# Side-chain changes in a minibinder against Tim10

The target was mitochondrial import inner membrane translocase subunit Tim10 from Aspergillus fumigatus.

Target sequence: MSFLFGGPPKMSSAEKIAAAETEVEMVSDMFNRLTESCQKKCIPNDYREGDLNKGESVCLDRCVSKFFEVNIKVSEKMQGEAAQKQGAPGFGM

Starting binder: DKSKKEMKREALEFIGSMKSSLRAFILDIIAEPEDDDDEFEEATSLLSRADGIFGALESIVNEALA

The two are predicted to dock like this:
């Protein structure tokens, strides 16, 4: 259950900050997983400064697309449950 | 069976939704500082980190799915 969409009715300032930090860390982790997965798969370490060749571009296209397709479907499943009960959007990860 | 253009649009919308929700939550904290400048500074730092991360995600999508 997302604390942004169904947390306690009353949160202290410290609890709000802790919740926000947790959410920022979750998004940071998503970024790290995306970059580590797709860079390691598609781009050699020492090739960062040149233009992407066709093979690298195709690899990145597919890697990034699959990553977001999965994340969007998971989010839709969680939103579907919340919408059924409360009708509020959510983005749990 | 999604096209690249459609996937790019959906990914940017997904990122934008997360960005809007998290920014609004943090800005609400900043608007109500309780008495402690440390909490204001921490919330401001979190907003800056969040903006940086969302910007990086949007950049990756725009570049990879151009």
């Amino acid at each position: 259950m997302s604390f942004l969409f169904g947390g306690p009715p009353k949160m202290s300032s410290a609890e709000k900050i802790a919740a926000a930090e947790t959410e920022v860390e979750m998004v940071s982790d998503m970024f790290n997983r995306l970059t580590e997965s797709c860079q390691k798969k598609c781009i050699p370490n020492d090739y960062r400064e040149g233009d992407l060749n066709k093979g690298e571009s195709v690899c990145l296209d597919r890697c990034v697309s699959k990553f977001f397709e999965v994340n969007i479907k998971v989010s839709e499943k969680m939103q579907g449950e919340a919408a059924q009960k409360q009708g509020a959007p959510g983005f749990g990860m | 069976d999604k096209s690249k253009k459609e996937m790019k649009r959906e990914a940017l919308e997904f990122i934008g939704s997360m960005k809007s929700s998290l920014r609004a939550f943090i800005l609400d904290i900043i608007a109500e500082p309780e008495d402690d400048d440390d909490e204001f500074e921490e919330a401001t730092s979190l907003l800056s980190r969040a903006d940086g991360i969302f910007g990086a995600l949007e950049s990756i999508v725009n570049e990879a799915l151009a």

None of these binders was made or tested, so all structures and binding effects are predictions.

## Step 1: K to R at position 4, E to Y at 42, L to N at 46, L to W at 57

Computed binding fell sharply against the starting binder, the first reference. Binder K4 had formed a salt bridge with target D61, while E42, L46 and L57 had lain along the target helix from I17 to F31. The variant could not be placed reliably, leaving the cause unresolved.

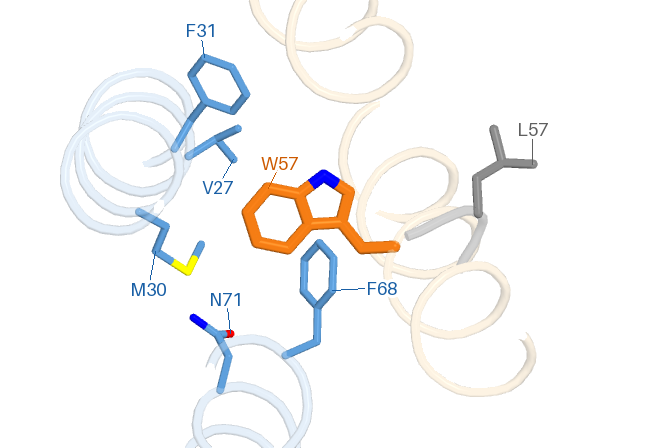
L to W at position 57 near target M30 and F31, with the old binder superimposed on the new pose (old side chain gray, new orange, target blue). Only one of the repeated predictions is pictured each time, with dashes for its possible hydrogen bonds; only those that persist from model to model count as bonds in the text.

## Step 2: E to Q at position 42, I to D at 53, L to M at 65

This set was predicted to weaken binding greatly. Binder I53 had rested against target V27 and S28; D53 hydrogen-bonded to S28 but lost V27, and a charge beside that nonpolar surface was plausibly costly. Binder Q42 still met target I17, and M65 traded target D61 for S65. Binder M7 also lost its packing, so the aspartate could not be blamed alone.

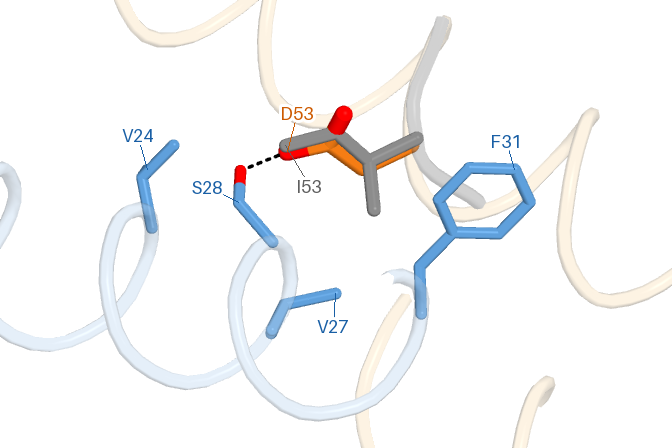
I to D at position 53, with target V24, V27, S28 and F31.

## Step 3: E to V at position 10, I to Y at 26, L to V at 57

The result was a large predicted loss. Binder E10 and I26 had only grazed the target, whereas L57 had sat against target M30 and F31. Valine may have been too short there, or tyrosine too bulky at 26, but no dependable complex emerged to settle it.

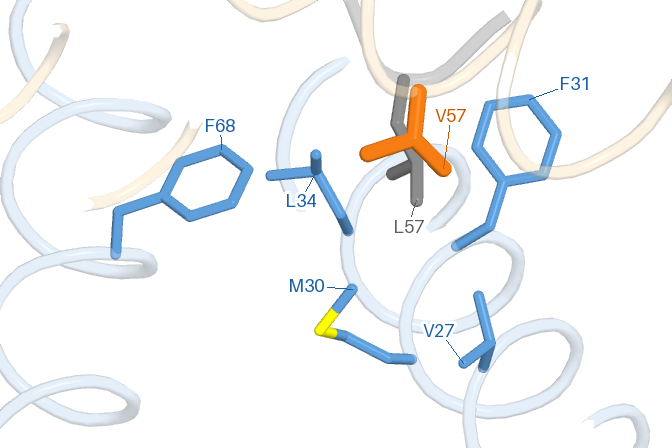
L to V at position 57, near target M30, F31 and L34.

## Step 4: F to L at position 14, S to Y at 21, I to A at 29, A to F at 56

These changes were expected to hurt badly. Binder F14 had spanned target F68, N71, I72 and S75, and binder I29 had covered target K16 and I17. Shrinking both probably sacrificed packing, although the uncertain model could not separate that from the two added rings.

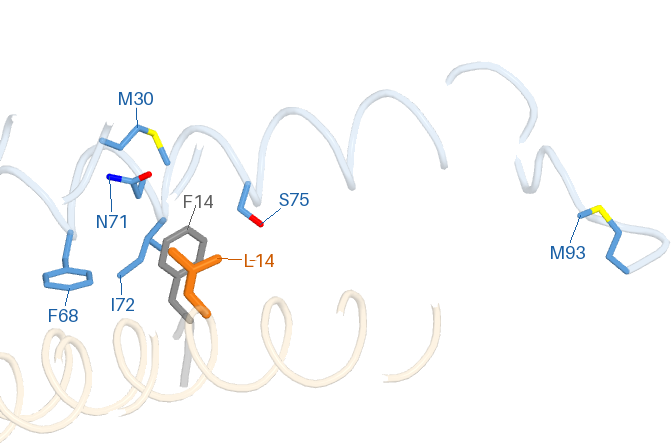
F to L at position 14, with target F68, N71, I72 and S75.

## Step 5: A to L at position 11, M to W at 18, E to W at 42, L to I at 57

Computed binding again dropped steeply. Binder A11 had fitted against target F68, and M18 against target M30 and F91. Larger side chains might have crowded these sites, but the new arrangement was too uncertain to tell.

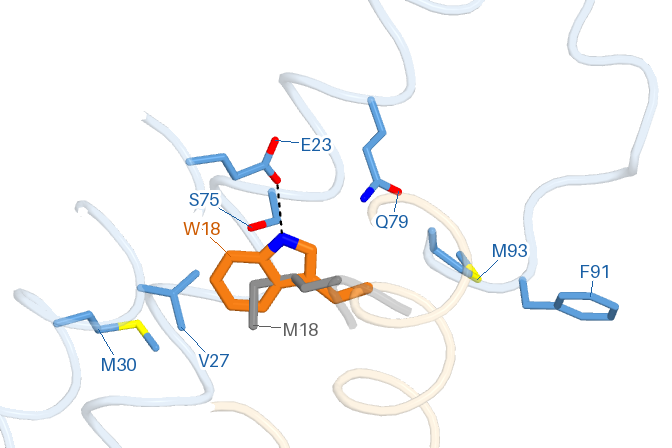
M to W at position 18, near target E23, V27 and M30.

## Step 6: A to G at position 56, L to M at 57, L to M at 65

This combination was predicted to strengthen binding and became the reference. Binder G56 only brushed target F31, where alanine had packed. Binder M57 kept F31 but lost target M30, and M65 lay on target V64 and S65 instead of D61 and V64. Elsewhere, binder I53 gained target F31 and binder M18 lost target F91. Flexible methionines and a smaller residue at 56 may have let the helix settle around F31, though no single change could be credited.

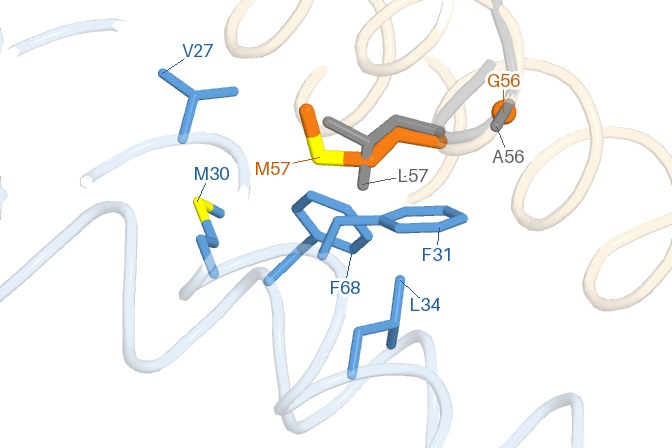
L to M at position 57 and A to G at 56, with target M30 and F31.

## Step 7: L to Y at position 22, I to L at 26, A to V at 64, M to K at 65

Against the new reference, the predicted loss was large. Binder L22 had contacted target E23 and V24, while A64 and M65 had shared target V64. Extra bulk or a charge could have disturbed these patches, but the variant had no trustworthy placement.

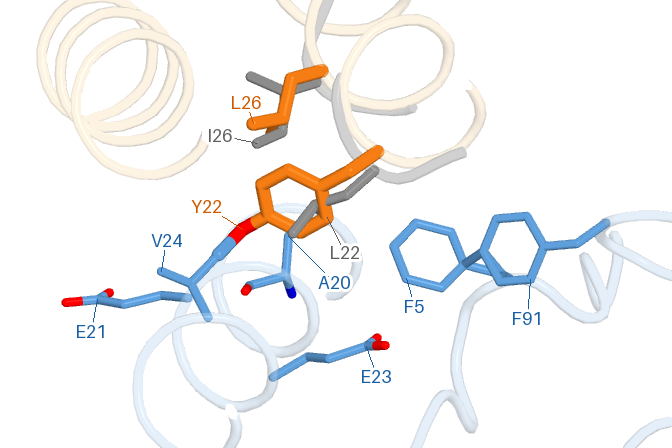
L to Y at position 22 and I to L at 26, near target A20, E23 and V24.

## Step 8: M to W at position 18, M to W at 57

The paired tryptophans were expected to hurt severely. Binder W18 kept target M30, added V27 and hydrogen-bonded to E23, while W57 reached beyond target F31 to M30, F67 and F68. The binder also gained contacts near the target's N terminus, but its F14, L22 and F25 lost target S75, V24 and A19, respectively. The big rings seemed to win local contact at the expense of the first helix's fit.

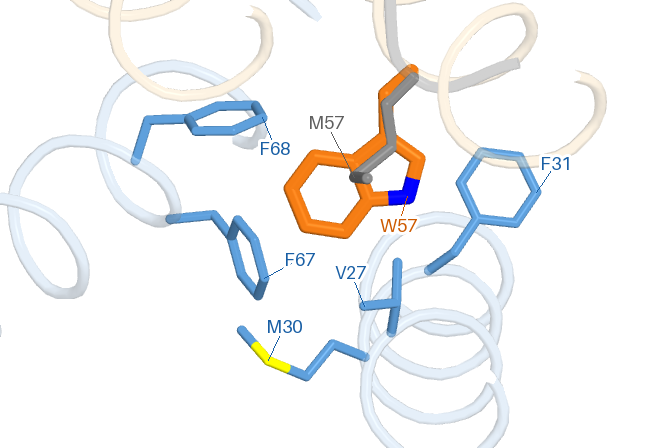
M to W at position 57, with target M30, F31, F67 and F68.

## Step 9: E to L at position 39, L to N at 46

Computed binding went far down. Binder E39 had touched target I17, and L46 had nestled among target A20, E21 and V24. Polar asparagine presumably suited that largely nonpolar patch poorly, as step 1 also suggested, but it was never tried alone and neither model was reliable.

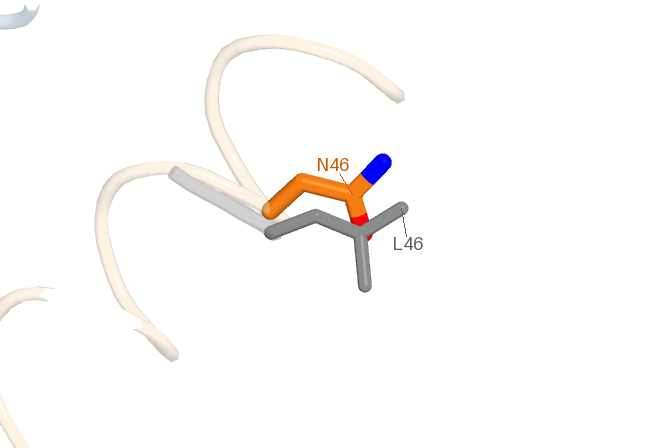
L to N at position 46, with the old binder overlaid on the new pose and no target residue near enough to draw.

## Step 10: M to L at position 7, F to M at 25, M to F at 57

Predicted binding was essentially unchanged, and the reference stayed. Binder F57 added target M30, L34 and F68 to the F31 contact, while L7 lost target F68 and M25 lost target K16. Binder S21 and E34 gained hydrogen bonds to target S2 and S13. Gains and losses may have cancelled; a ring at 57 was tolerated in this company.

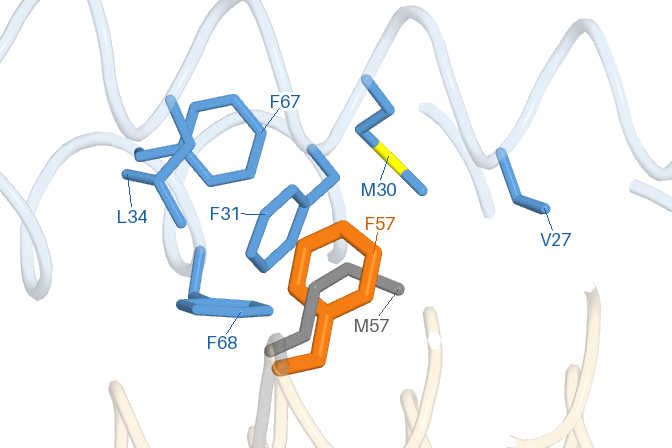
M to F at position 57, among target M30, F31, L34 and F68.

## Step 11: K to H at position 4, M to F at 18, E to L at 39, M to Y at 57

Together these were predicted to weaken binding markedly. Mostly neutral histidine would poorly replace binder K4 opposite target D61, and rigid rings might not fit where the methionines had met target M30 and F31. The model was too doubtful to confirm either idea.

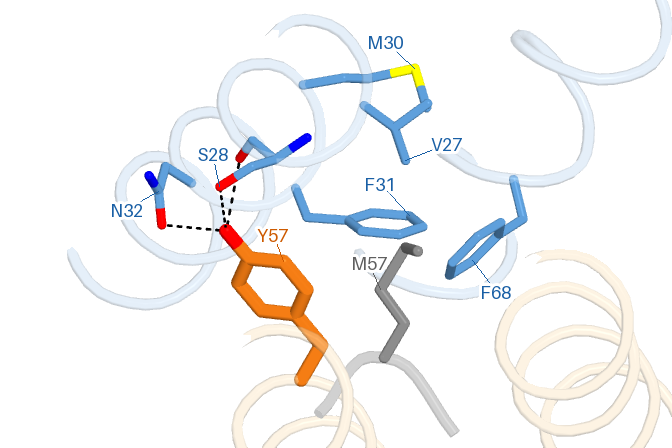
M to Y at position 57, near target V27, M30 and F31.

## Step 12: K to N at position 4, M to F at 18, E to Y at 32

A heavy predicted loss followed. Binder K4 and E32 had formed salt bridges with target D61 and K16 at opposite ends of the interface. Removing both charges was a plausible cause, but without a credible complex, the ring at 18 remained a suspect too.

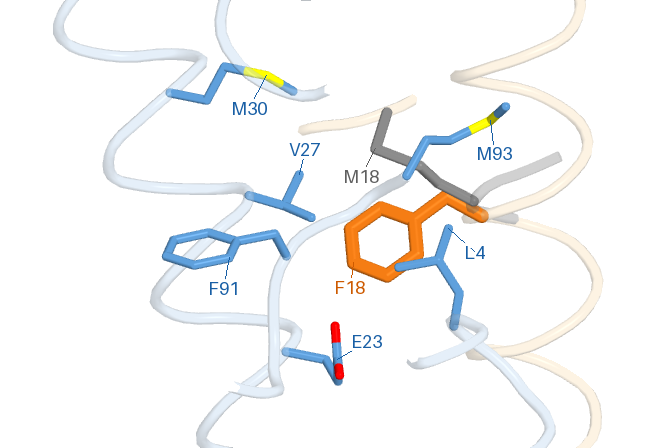
M to F at position 18, with target E23, V27 and M30.

## Step 13: E to F at position 10, M to Y at 57, M to K at 65

Computed binding fell far below the reference. Binder E10 had merely skimmed target I72, but M57 and M65 had covered target F31 and V64. A hydroxyl and a charge may have been unwelcome on those hydrophobic surfaces, though the new contacts could not be established.

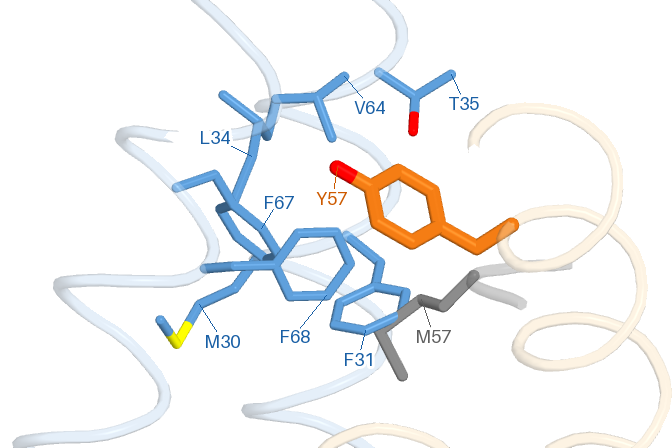
M to Y at position 57, with target F31, L34 and F68.

## Step 14: M to Q at position 7, I to L at 53, M to T at 65

This trio was expected to hurt greatly. Binder M7 and M65 had lined the target helix between V64 and E69, and I53 had fitted target V27, S28 and F31. Greater polarity and altered branching could both have mattered, but the binding geometry was unresolved.

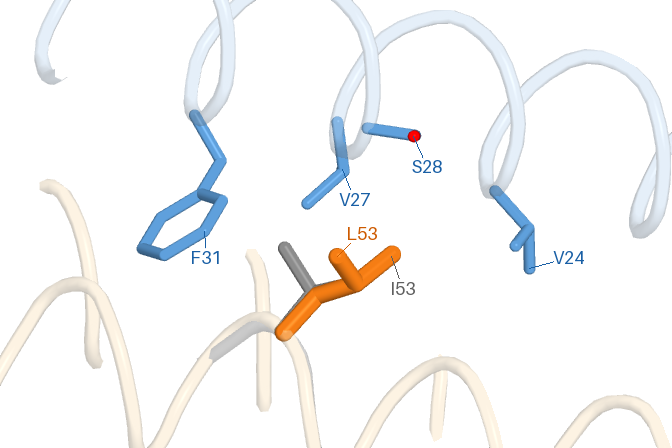
I to L at position 53, near target V27, S28 and F31.

## Step 15: D to L at position 35, E to Q at 39

Computed binding went up, and both changes entered the reference. In the binder's loop, D35 had made no lasting contact, whereas L35 lightly touched target S13 and I17. Binder Q39 leaned on I17 as glutamate had. With so little new packing, the benefit may have come from removing two negative charges from an acidic stretch of the binder near an acidic target helix.

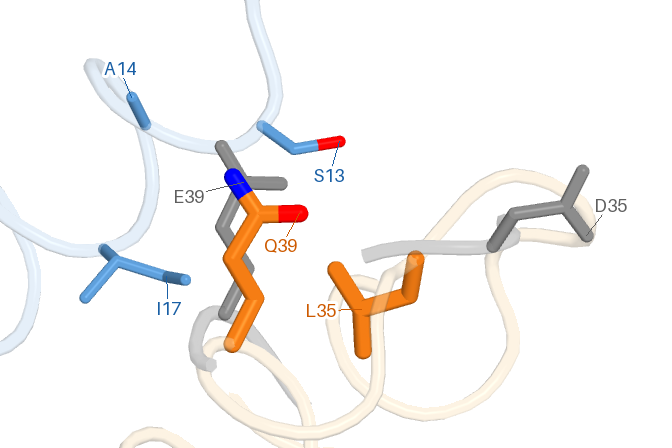
E to Q at position 39 and D to L at 35, with target S13, A14 and I17.

## Step 16: D to S at position 1, E to R at 41, S to A at 48, E to I at 63

These changes brought a predicted gain and were kept. None of the old residues had steadily contacted the target, and of the new ones only I63 grazed it, at L52. The contacts therefore explained little. Less negative charge, or alanine's preference for helices, might have contributed.

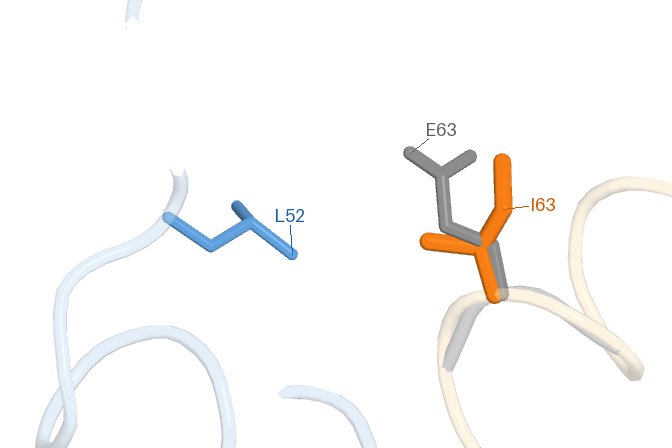
E to I at position 63, beside target L52.

## The best design and what the predictions favored

The step 16 design was best overall, with far stronger predicted binding than the start. It combined the changes of steps 6, 15 and 16.

Final binder: SKSKKEMKREALEFIGSMKSSLRAFILDIIAEPELDDDQFREATSLLARADGIFGGMESIVNIAMA

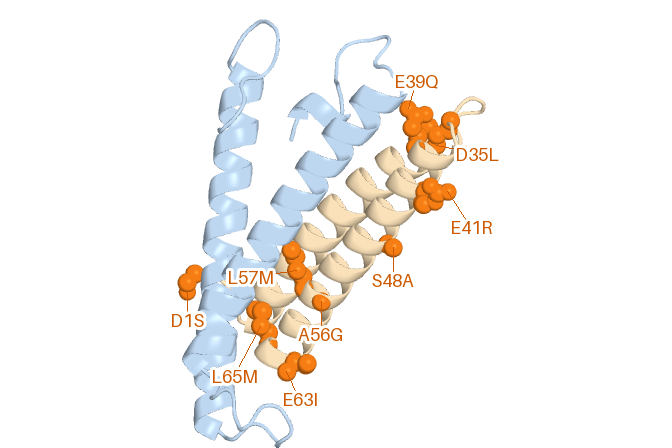
The final complex, with the target pale blue, the binder pale orange and side chains differing from the start as orange spheres.

The predictions favored a long hydrophobic face across both binder helices. On the first, M7, small A11, aromatic F14 and I15 gathered around target F68 and its neighbors, while M18, L22, F25 and I29 tracked the target from M30 back to K16. On the second, aliphatic L46 and I53, flexible M57 and I60 covered target A20 through L34, and A64 and M65 met target V64. Positive K4 and negative E32 on the binder supplied flanking salt bridges.

The favored designs kept that face, with glycine at 56 and fewer acidic residues around the edges. The predictions argued against polar residues at 46, 53 or 65, rings at 18, tryptophan or tyrosine at 57, and loss of the salt bridges, although each was seen only alongside other changes.